Researcher: The target is a bacterial HTH merR-type domain-containing protein.

Target sequence: MDQNNKKRLKLEDLPDLLTVREVSELLRVSPLTIKRWGKRGKLPAIRINSRGDRRYKKEAVLWLLGMQSKEE

Starting antibody Fv: VH: QVQLVQSGAEVKKPGASVKVSCKGSGYTFKKGTIHWVRQAPGQRLEWIGDIFLGDGLTKYNQKFKGRVTLTVDISASTAYMELSSLRSEDTAVYYCARYYKGGGGGMSIWGQGTLVTVSS VL: DVVMTQSPLSLPVTPGEPASISCRSSQSVVEYGGLTNLNWYLQKPGQSPQLLIYGVSNRFSGVPDRFSGSGSGTDFTLKISRVEAEDVGVYYCMQHGLFSTTFGQGTKVEIK

Here is the predicted structure of the unmutated complex.
Amino acid sequence: MDQNNKKRLKLEDLPDLLTVREVSELLRVSPLTIKRWGKRGKLPAIRINSRGDRRYKKEAVLWLLGMQSKEE
Amino acid sequence: QVQLVQSGAEVKKPGASVKVSCKGSGYTFKKGTIHWVRQAPGQRLEWIGDIFLGDGLTKYNQKFKGRVTLTVDISASTAYMELSSLRSEDTAVYYCARYYKGGGGGMSIWGQGTLVTVSS
Amino acid sequence: DVVMTQSPLSLPVTPGEPASISCRSSQSVVEYGGLTNLNWYLQKPGQSPQLLIYGVSNRFSGVPDRFSGSGSGTDFTLKISRVEAEDVGVYYCMQHGLFSTTFGQGTKVEIK
């Protein structure tokens, strides 16, 4: 049995800002494609100055998935 | 109570533009997505596009790309759909709708619809 | 583009009898965390659409338990275990993909 148990990320467990890797796993889309979406304005990245790393708003990722986080 | 209230019926000539408003009342517009859907007389529902209220990000049905613009005014709790270069086949009821608050991907709140009639 | 095909397009029913509506997509519907973005709506005569089922099988609040959804991949079904007069209208399936959302043609349910 080889389900290298690569457990899918759960929405409720994720922070408000996601890394490129987390977005890649959620959307099943390569990191390169995600970065291109950022450049084209489809899914904007937030740059973190300490290393220039990209972050993505969880709510925007949910919007792409046709989902909405729980509110209230 | 949470509602989406749309602007009133419009009559337009071919080539004109129309801008339909969708105002949230009650507790809305903090975040989430507004969808726009139309239905020509006797026809199926047809998705036009959606807008993410947090950042104003949009997705459009390619059929309408270039003719439709979705916008939001957060301070007025109002979303807008503008459709340009109107044709007679754009005659339809236009709805706005939003996702279910409980985290599911369903449009649970719908506006009352706005009839747009395009005739010469 | 993901094409959603419903059958039947017209479904006359006798009150108290079951009804079943099929929805087939041209591609697998997007899935995340075990949730498939496949929803069902009812549009009663003269009204805006209302959400019945989200995520294939989850009933929206206030929807009677006679409505149930099932399916996976490309094949989905809405069932009404015992049709009531208030259930008449047009039923639509809808999928939400990353770039576009598409509806089926609709199934008109009416009392015969």
């Amino acid at each position: 049995m080889d389900q290298n148990n690569k457990k899918r990320l759960k929405l409720e467990d994720l922070p408000d800002l996601l890394t490129v890797r987390e977005v890649s796993e959620l959307l099943r889309v390569s990191p390169l494609t995600i970065k291109r979406w950022g450049k084209r304005g489809k899914l904007p990245a937030i740059r973190i100055n300490s290393r220039g790393d990209r972050r993505y708003k969880k709510e925007a990722v949910l919007w792409l998935l046709g989902m909405q986080s729980k509110e209230e | 109570q949470v509602q989406l209230v749309q602007s009133g019926a419009e009559v337009k000539k071919p080539g004109a533009s129309v801008k339909v408003s969708c105002k949230g009342s009650g507790y809305t517009f903090k975040k989430g997505t507004i969808h726009w859907v139309r239905q020509a007389p006797g026809q199926r529902l047809e998705w036009i596009g959606d807008i993410f209220l947090g950042d104003g990000l949009t997705k459009y049905n390619q059929k309408f790309k270039g003719r439709v613009t979705l916008t939001v005014d957060i301070s007025a709790s109002t979303a807008y759909m503008e459709l340009s270069s109107l044709r007679s086949e754009d005659t339809a009821v236009y709805y706005c709708a939003r996702y279910y608050k409980g985290g599911g991907g369903g449009m649970s709140i719908w506006g009352q619809g706005t009839l747009v009639t395009v005739s010469s | 583009d993901v094409v959603m095909t419903q059958s039947p397009l017209s479904l006359p029913v006798t009150p108290g009898e079951p009804a079943s509506i099929s929805c087939r997509s041209s591609q697998s519907v997007v899935e995340y965390g075990g949730l498939t973005n496949l929803n069902w709506y009812l549009q009663k005569p003269g009204q805006s659409p209302q959400l019945l089922i989200y995520g294939v099988s989850n009933r929206f609040s206030g929807v009677p338990d006679r409505f149930s959804g099932s399916g996976s991949g490309t094949d989905f079904t809405l069932k009404i275990s015992r049709v009531e007069a208030e259930d008449v209208g047009v039923y639509y399936c809808m999928q939400h993909g990353l770039f576009s959302t598409t509806f089926g043609q609709g199934t008109k349910v009416e009392i015969k």

Modeller: All structures and outcomes here are computed predictions, not measurements.

Researcher: Numbering each chain sequentially, the first round is heavy G103N + light F99R. What happens?

Modeller: Heavy Gly103 has no steady contact, while light Phe99 rests against target Trp37 and Lys42. Predicted affinity is far lower, and the variant cannot be placed reliably. Arginine may suit that aromatic, positively charged patch poorly, but either change could be responsible.

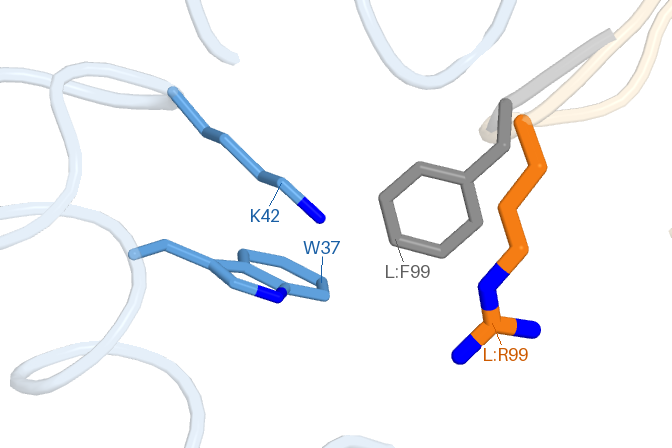
Light F99R overlaid on the starting pose, with the old side chain gray, the new one orange, and target Trp37 and Lys42 blue. Dashes in these pictures mark polar contacts in a single prediction; only those that persist from model to model count as bonds in the text.

Researcher: What about heavy D55L + Y99R?

Modeller: Heavy Asp55 forms a salt bridge with target Lys57, and heavy Tyr99 lies along target Gly66, Met67 and Gln68. The pair is predicted to bind better and becomes the template. The leucine meets target Lys57 and Glu59, while the arginine keeps only Gln68. Removing a negative charge near target Glu59 may outweigh losing the salt bridge, though neither change is isolated.

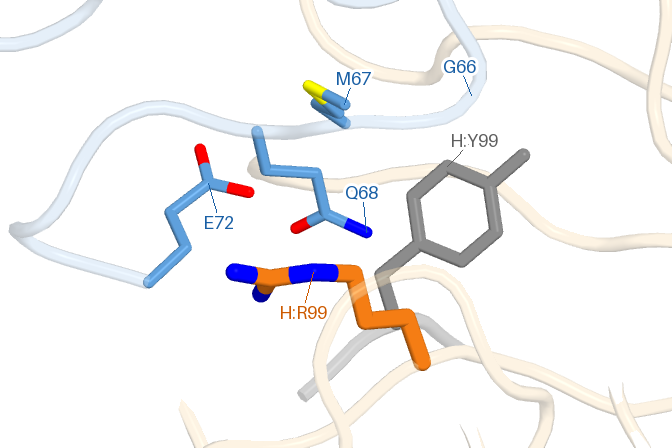
Heavy Y99R beside target Gly66, Met67, Gln68 and Glu72.

Researcher: And heavy T33L + L57V?

Modeller: Both original residues touch target Trp63, and heavy Leu57 also reaches target Pro44. Computed binding goes down sharply. Heavy Leu33 adds target Gly66, but the shorter valine loses Pro44, possibly loosening the nonpolar cover around the tryptophan.

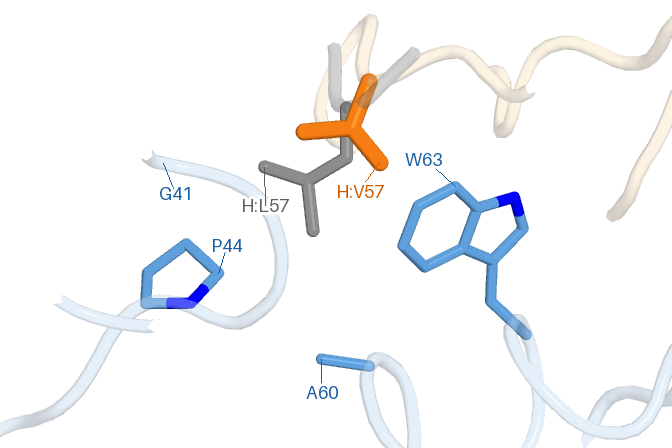
Heavy L57V near target Pro44 and Trp63.

Researcher: How does light Y32T + L35M fare?

Modeller: Light Tyr32 contacts target Leu65 and Met67, and light Leu35 shares that methionine. The variant scores far below the template. The threonine retains target Leu65, but neither new residue holds Met67, which probably leaves its greasy side chain less buried.

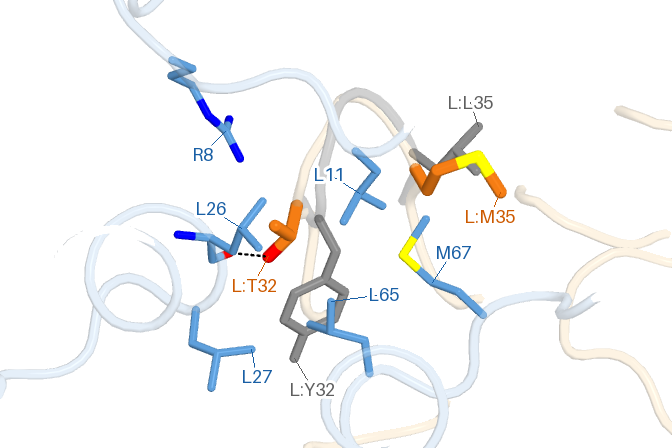
Light Y32T + L35M with target Leu65, Met67 and neighbours.

Researcher: What does heavy T33Y + light H96Q do?

Modeller: Heavy Thr33 sits against target Trp63, and light His96 against target Gly66. The pair is predicted to be about neutral, so the template stays. Both contacts survive, and the tyrosine hydrogen-bonds to the target backbone at Gly66 and Met67. Contacts lost elsewhere, with target Lys42 and Lys57, may cancel that gain.

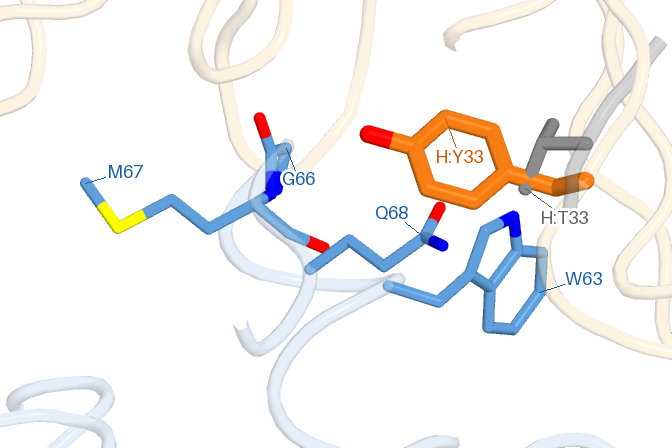
Heavy T33Y beside target Trp63, Gly66 and Met67.

Researcher: And light Y32W + L98R?

Modeller: Light Tyr32 covers target Leu65 and Met67, while light Leu98 covers target Leu64 and Leu65. This is predicted to bind far worse. No dependable pose emerges, so I can only suggest that a larger ring or a charge fits this nonpolar stretch badly.

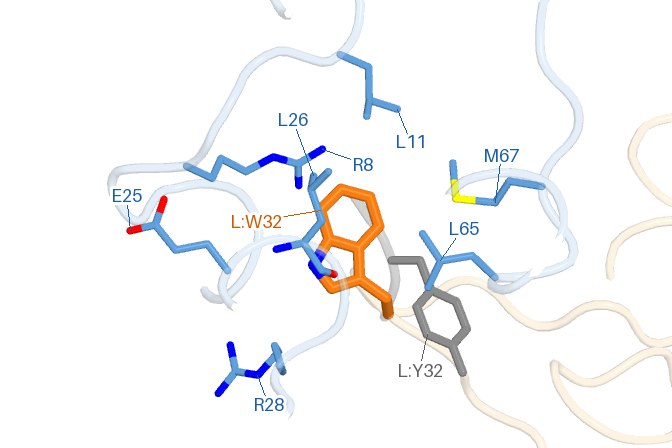
Light Y32W with target Glu25, Leu26, Leu65 and Met67.

Researcher: What comes of heavy D50R + light G33Q?

Modeller: Heavy Asp50 hydrogen-bonds to target Trp63; light Gly33 has no stable partner. Predicted affinity is much lower. The arginine lies against target Trp63 and bonds to its backbone, while the glutamine bonds to the backbone of target Leu9. These additions may not replace aspartate's ability to accept a hydrogen bond from the tryptophan ring.

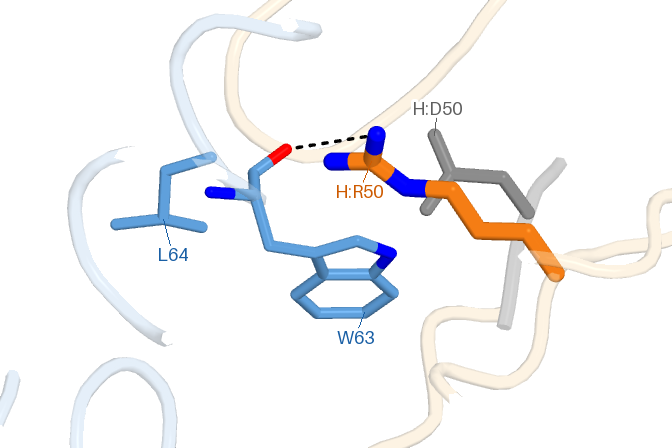
Heavy D50R beside target Trp63 and Leu64.

Researcher: And heavy D50R + T58V?

Modeller: Heavy Asp50 has that bond to target Trp63, which heavy Thr58 only grazes. Computed binding goes down, though less steeply than in the previous round. The valine remains marginal, and the arginine bonds to the target backbone at Trp63 and Leu64. As the shared change, heavy D50R is the likelier culprit.

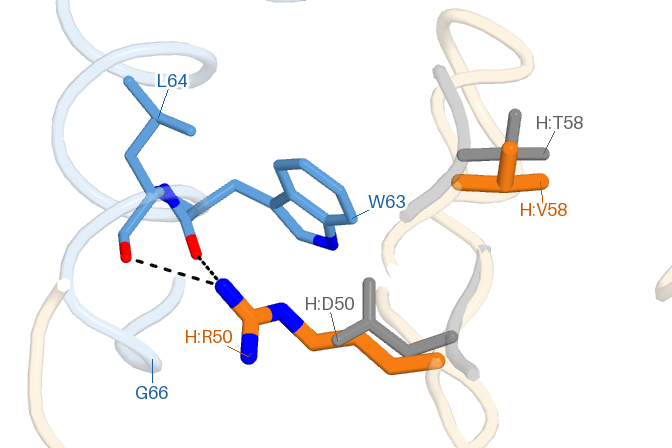
Heavy D50R + T58V near target Trp63, Leu64 and Gly66.

Researcher: What about heavy T33R alone?

Modeller: Heavy Thr33 leans on target Trp63. The change is predicted to be strongly deleterious. Yet arginine keeps that contact and bonds to the target backbone at Leu62, Trp63 and Met67, so the contacts do not explain the result. Since tyrosine is tolerated in its pairing, burying a charge seems a likelier cost than size alone.

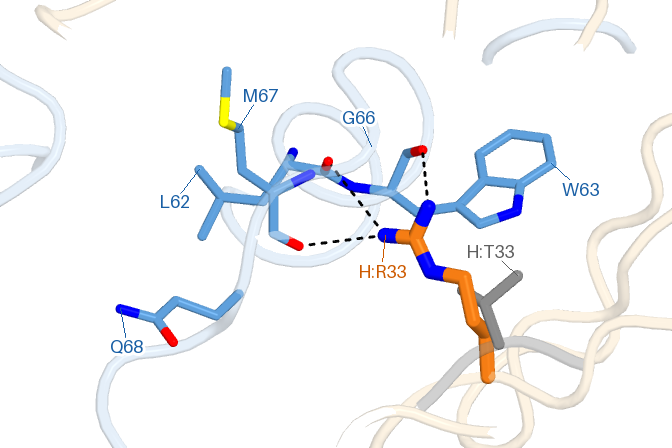
Heavy T33R among target Leu62, Trp63, Gly66 and Met67.

Researcher: How about heavy D50Y + light Y32W?

Modeller: The aspartate bonds to target Trp63, and the original tyrosine touches target Leu65 and Met67. The pair scores far below the template, with no trustworthy placement. Both positions grow, so crowding is plausible.

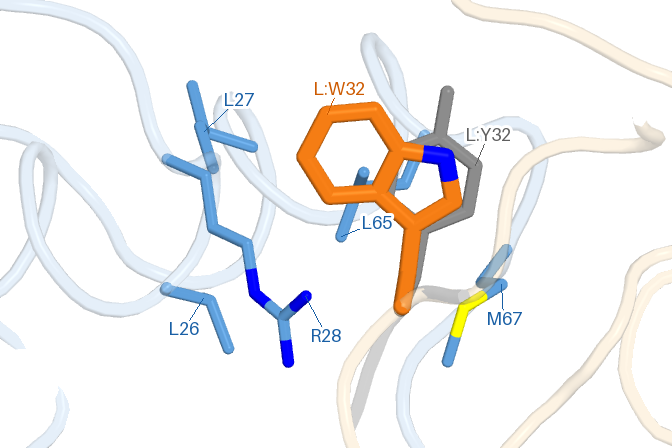
Light Y32W near target Leu26, Leu27, Leu65 and Met67.

Researcher: And light Y32M + F99R?

Modeller: Light Tyr32 has those same partners, and light Phe99 nestles against target Trp37, Lys42 and Leu64. The variant is predicted to bind much worse. The methionine keeps only target Leu65, and the arginine finds no lasting contact. Losing aromatic packing at either position could account for this.

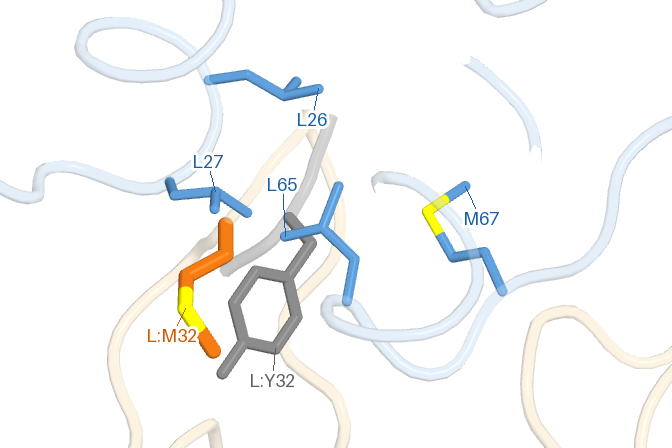
Light Y32M near target Leu26, Leu27, Leu65 and Met67.

Researcher: What happens with heavy K31H + D50A?

Modeller: Heavy Lys31 forms a salt bridge with target Glu71 and touches Glu72, while heavy Asp50 bonds to target Trp63. Computed binding drops steeply. The histidine merely brushes target Lys70 and Glu72, and the alanine hardly reaches Trp63. Both polar interactions disappear, and either may matter.

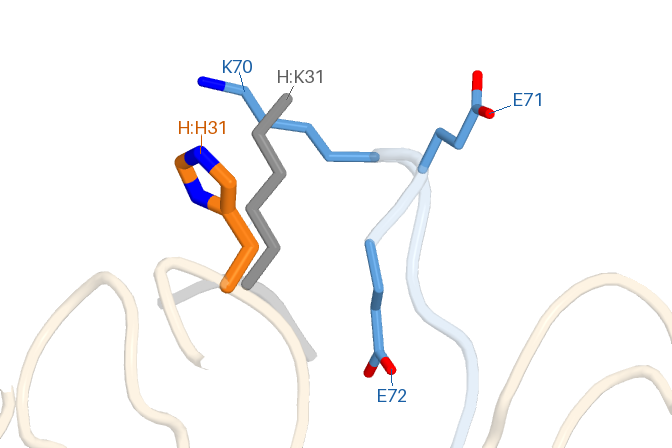
Heavy K31H beside target Lys70, Glu71 and Glu72.

Researcher: What about light G97R alone?

Modeller: Light Gly97 only skims target Leu64. Predicted affinity is higher, and the change joins the template. The arginine just brushes target Leu27, Arg28 and Leu64, which explains little. The benefit may be indirect: light Glu31 now meets target Leu65 and heavy Leu55 meets target Ala60, although some other light-chain contacts lapse.

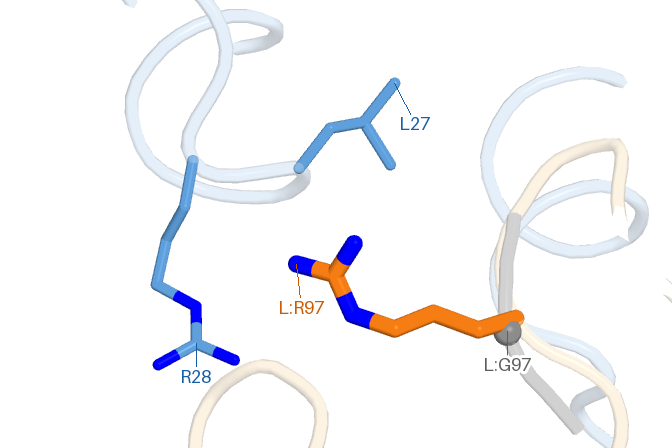
Light G97R near target Leu27 and Arg28.

Researcher: And heavy G32S + light E31L?

Modeller: Heavy Gly32 has no regular target partner, and light Glu31 lies against target Leu65. The pair is predicted to be beneficial and is carried forward. The serine still lacks a partner, while the leucine keeps target Leu65, plausibly a better match than a charged side chain. Heavy Arg99 and Gly105 also gain hydrogen bonds to the target backbone at Trp63 and Gly66, respectively. Neither change can take sole credit.

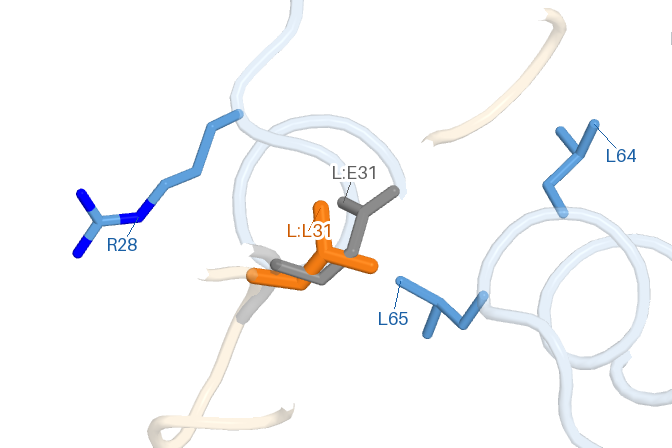
Light E31L beside target Arg28, Leu64 and Leu65.

Researcher: How does heavy K59W fare?

Modeller: Heavy Lys59 runs along target Trp63 and Leu64. The variant scores far below the template. The new ring keeps both and adds target Trp37 and Lys42. However, heavy Asp50 loses its bond to target Trp63, light Tyr32 its bond to target Glu25, and light Phe99 its contact with target Lys42. The bulk probably disturbs the surrounding fit.

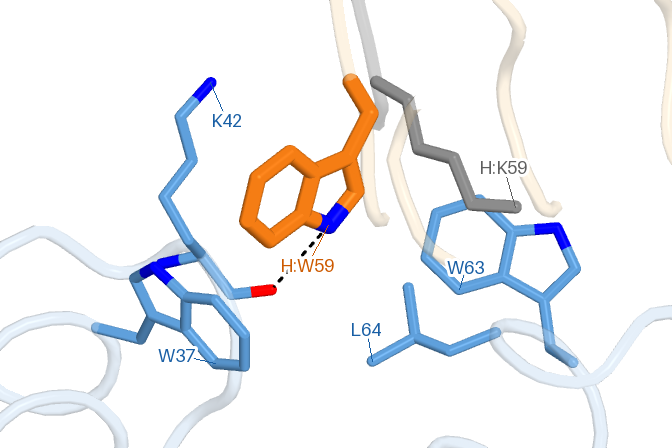
Heavy K59W among target Trp37, Lys42, Trp63 and Leu64.

Researcher: Which design ranks highest overall?

Modeller: The one carrying heavy G32S + D55L + Y99R and light E31L + G97R, which is predicted to bind far better than the start.

Its sequence: VH: QVQLVQSGAEVKKPGASVKVSCKGSGYTFKKSTIHWVRQAPGQRLEWIGDIFLGLGLTKYNQKFKGRVTLTVDISASTAYMELSSLRSEDTAVYYCARRYKGGGGGMSIWGQGTLVTVSS VL: DVVMTQSPLSLPVTPGEPASISCRSSQSVVLYGGLTNLNWYLQKPGQSPQLLIYGVSNRFSGVPDRFSGSGSGTDFTLKISRVEAEDVGVYYCMQHRLFSTTFGQGTKVEIK

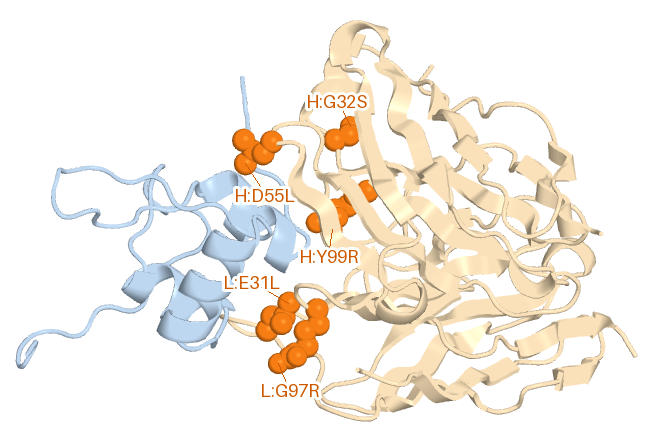
The final complex, with the target pale blue, the binder pale orange and side chains that differ from the start as orange spheres.

Researcher: What does this target want from a binder?

Modeller: The predictions favor enclosing target Trp63 with heavy Thr33, Phe52, Leu57 and Lys59, with heavy Asp50 as a small hydrogen-bond acceptor. They favor leucines at light 31, 35 and 98 over target Leu64, Leu65 and Met67, and at heavy 55 beside target Lys57 and Ala60. Aromatic rings suit light Phe99, against target Trp37, and light Tyr32, which ends up around target Leu9, Glu25 and Leu26. Heavy Arg99 and Gly105, with light Asn37, His96 and Leu98, hydrogen-bond to the target backbone from Trp63 to Gly66.

Arginine is favored at the edge, at light 97, but not at heavy 33, and probably not at heavy 50 or light 98 and 99, where the evidence comes from paired changes. The predictions also argue against tryptophan at heavy 59 and, less certainly, light 32, and against treating extra contacts as proof of a better fit.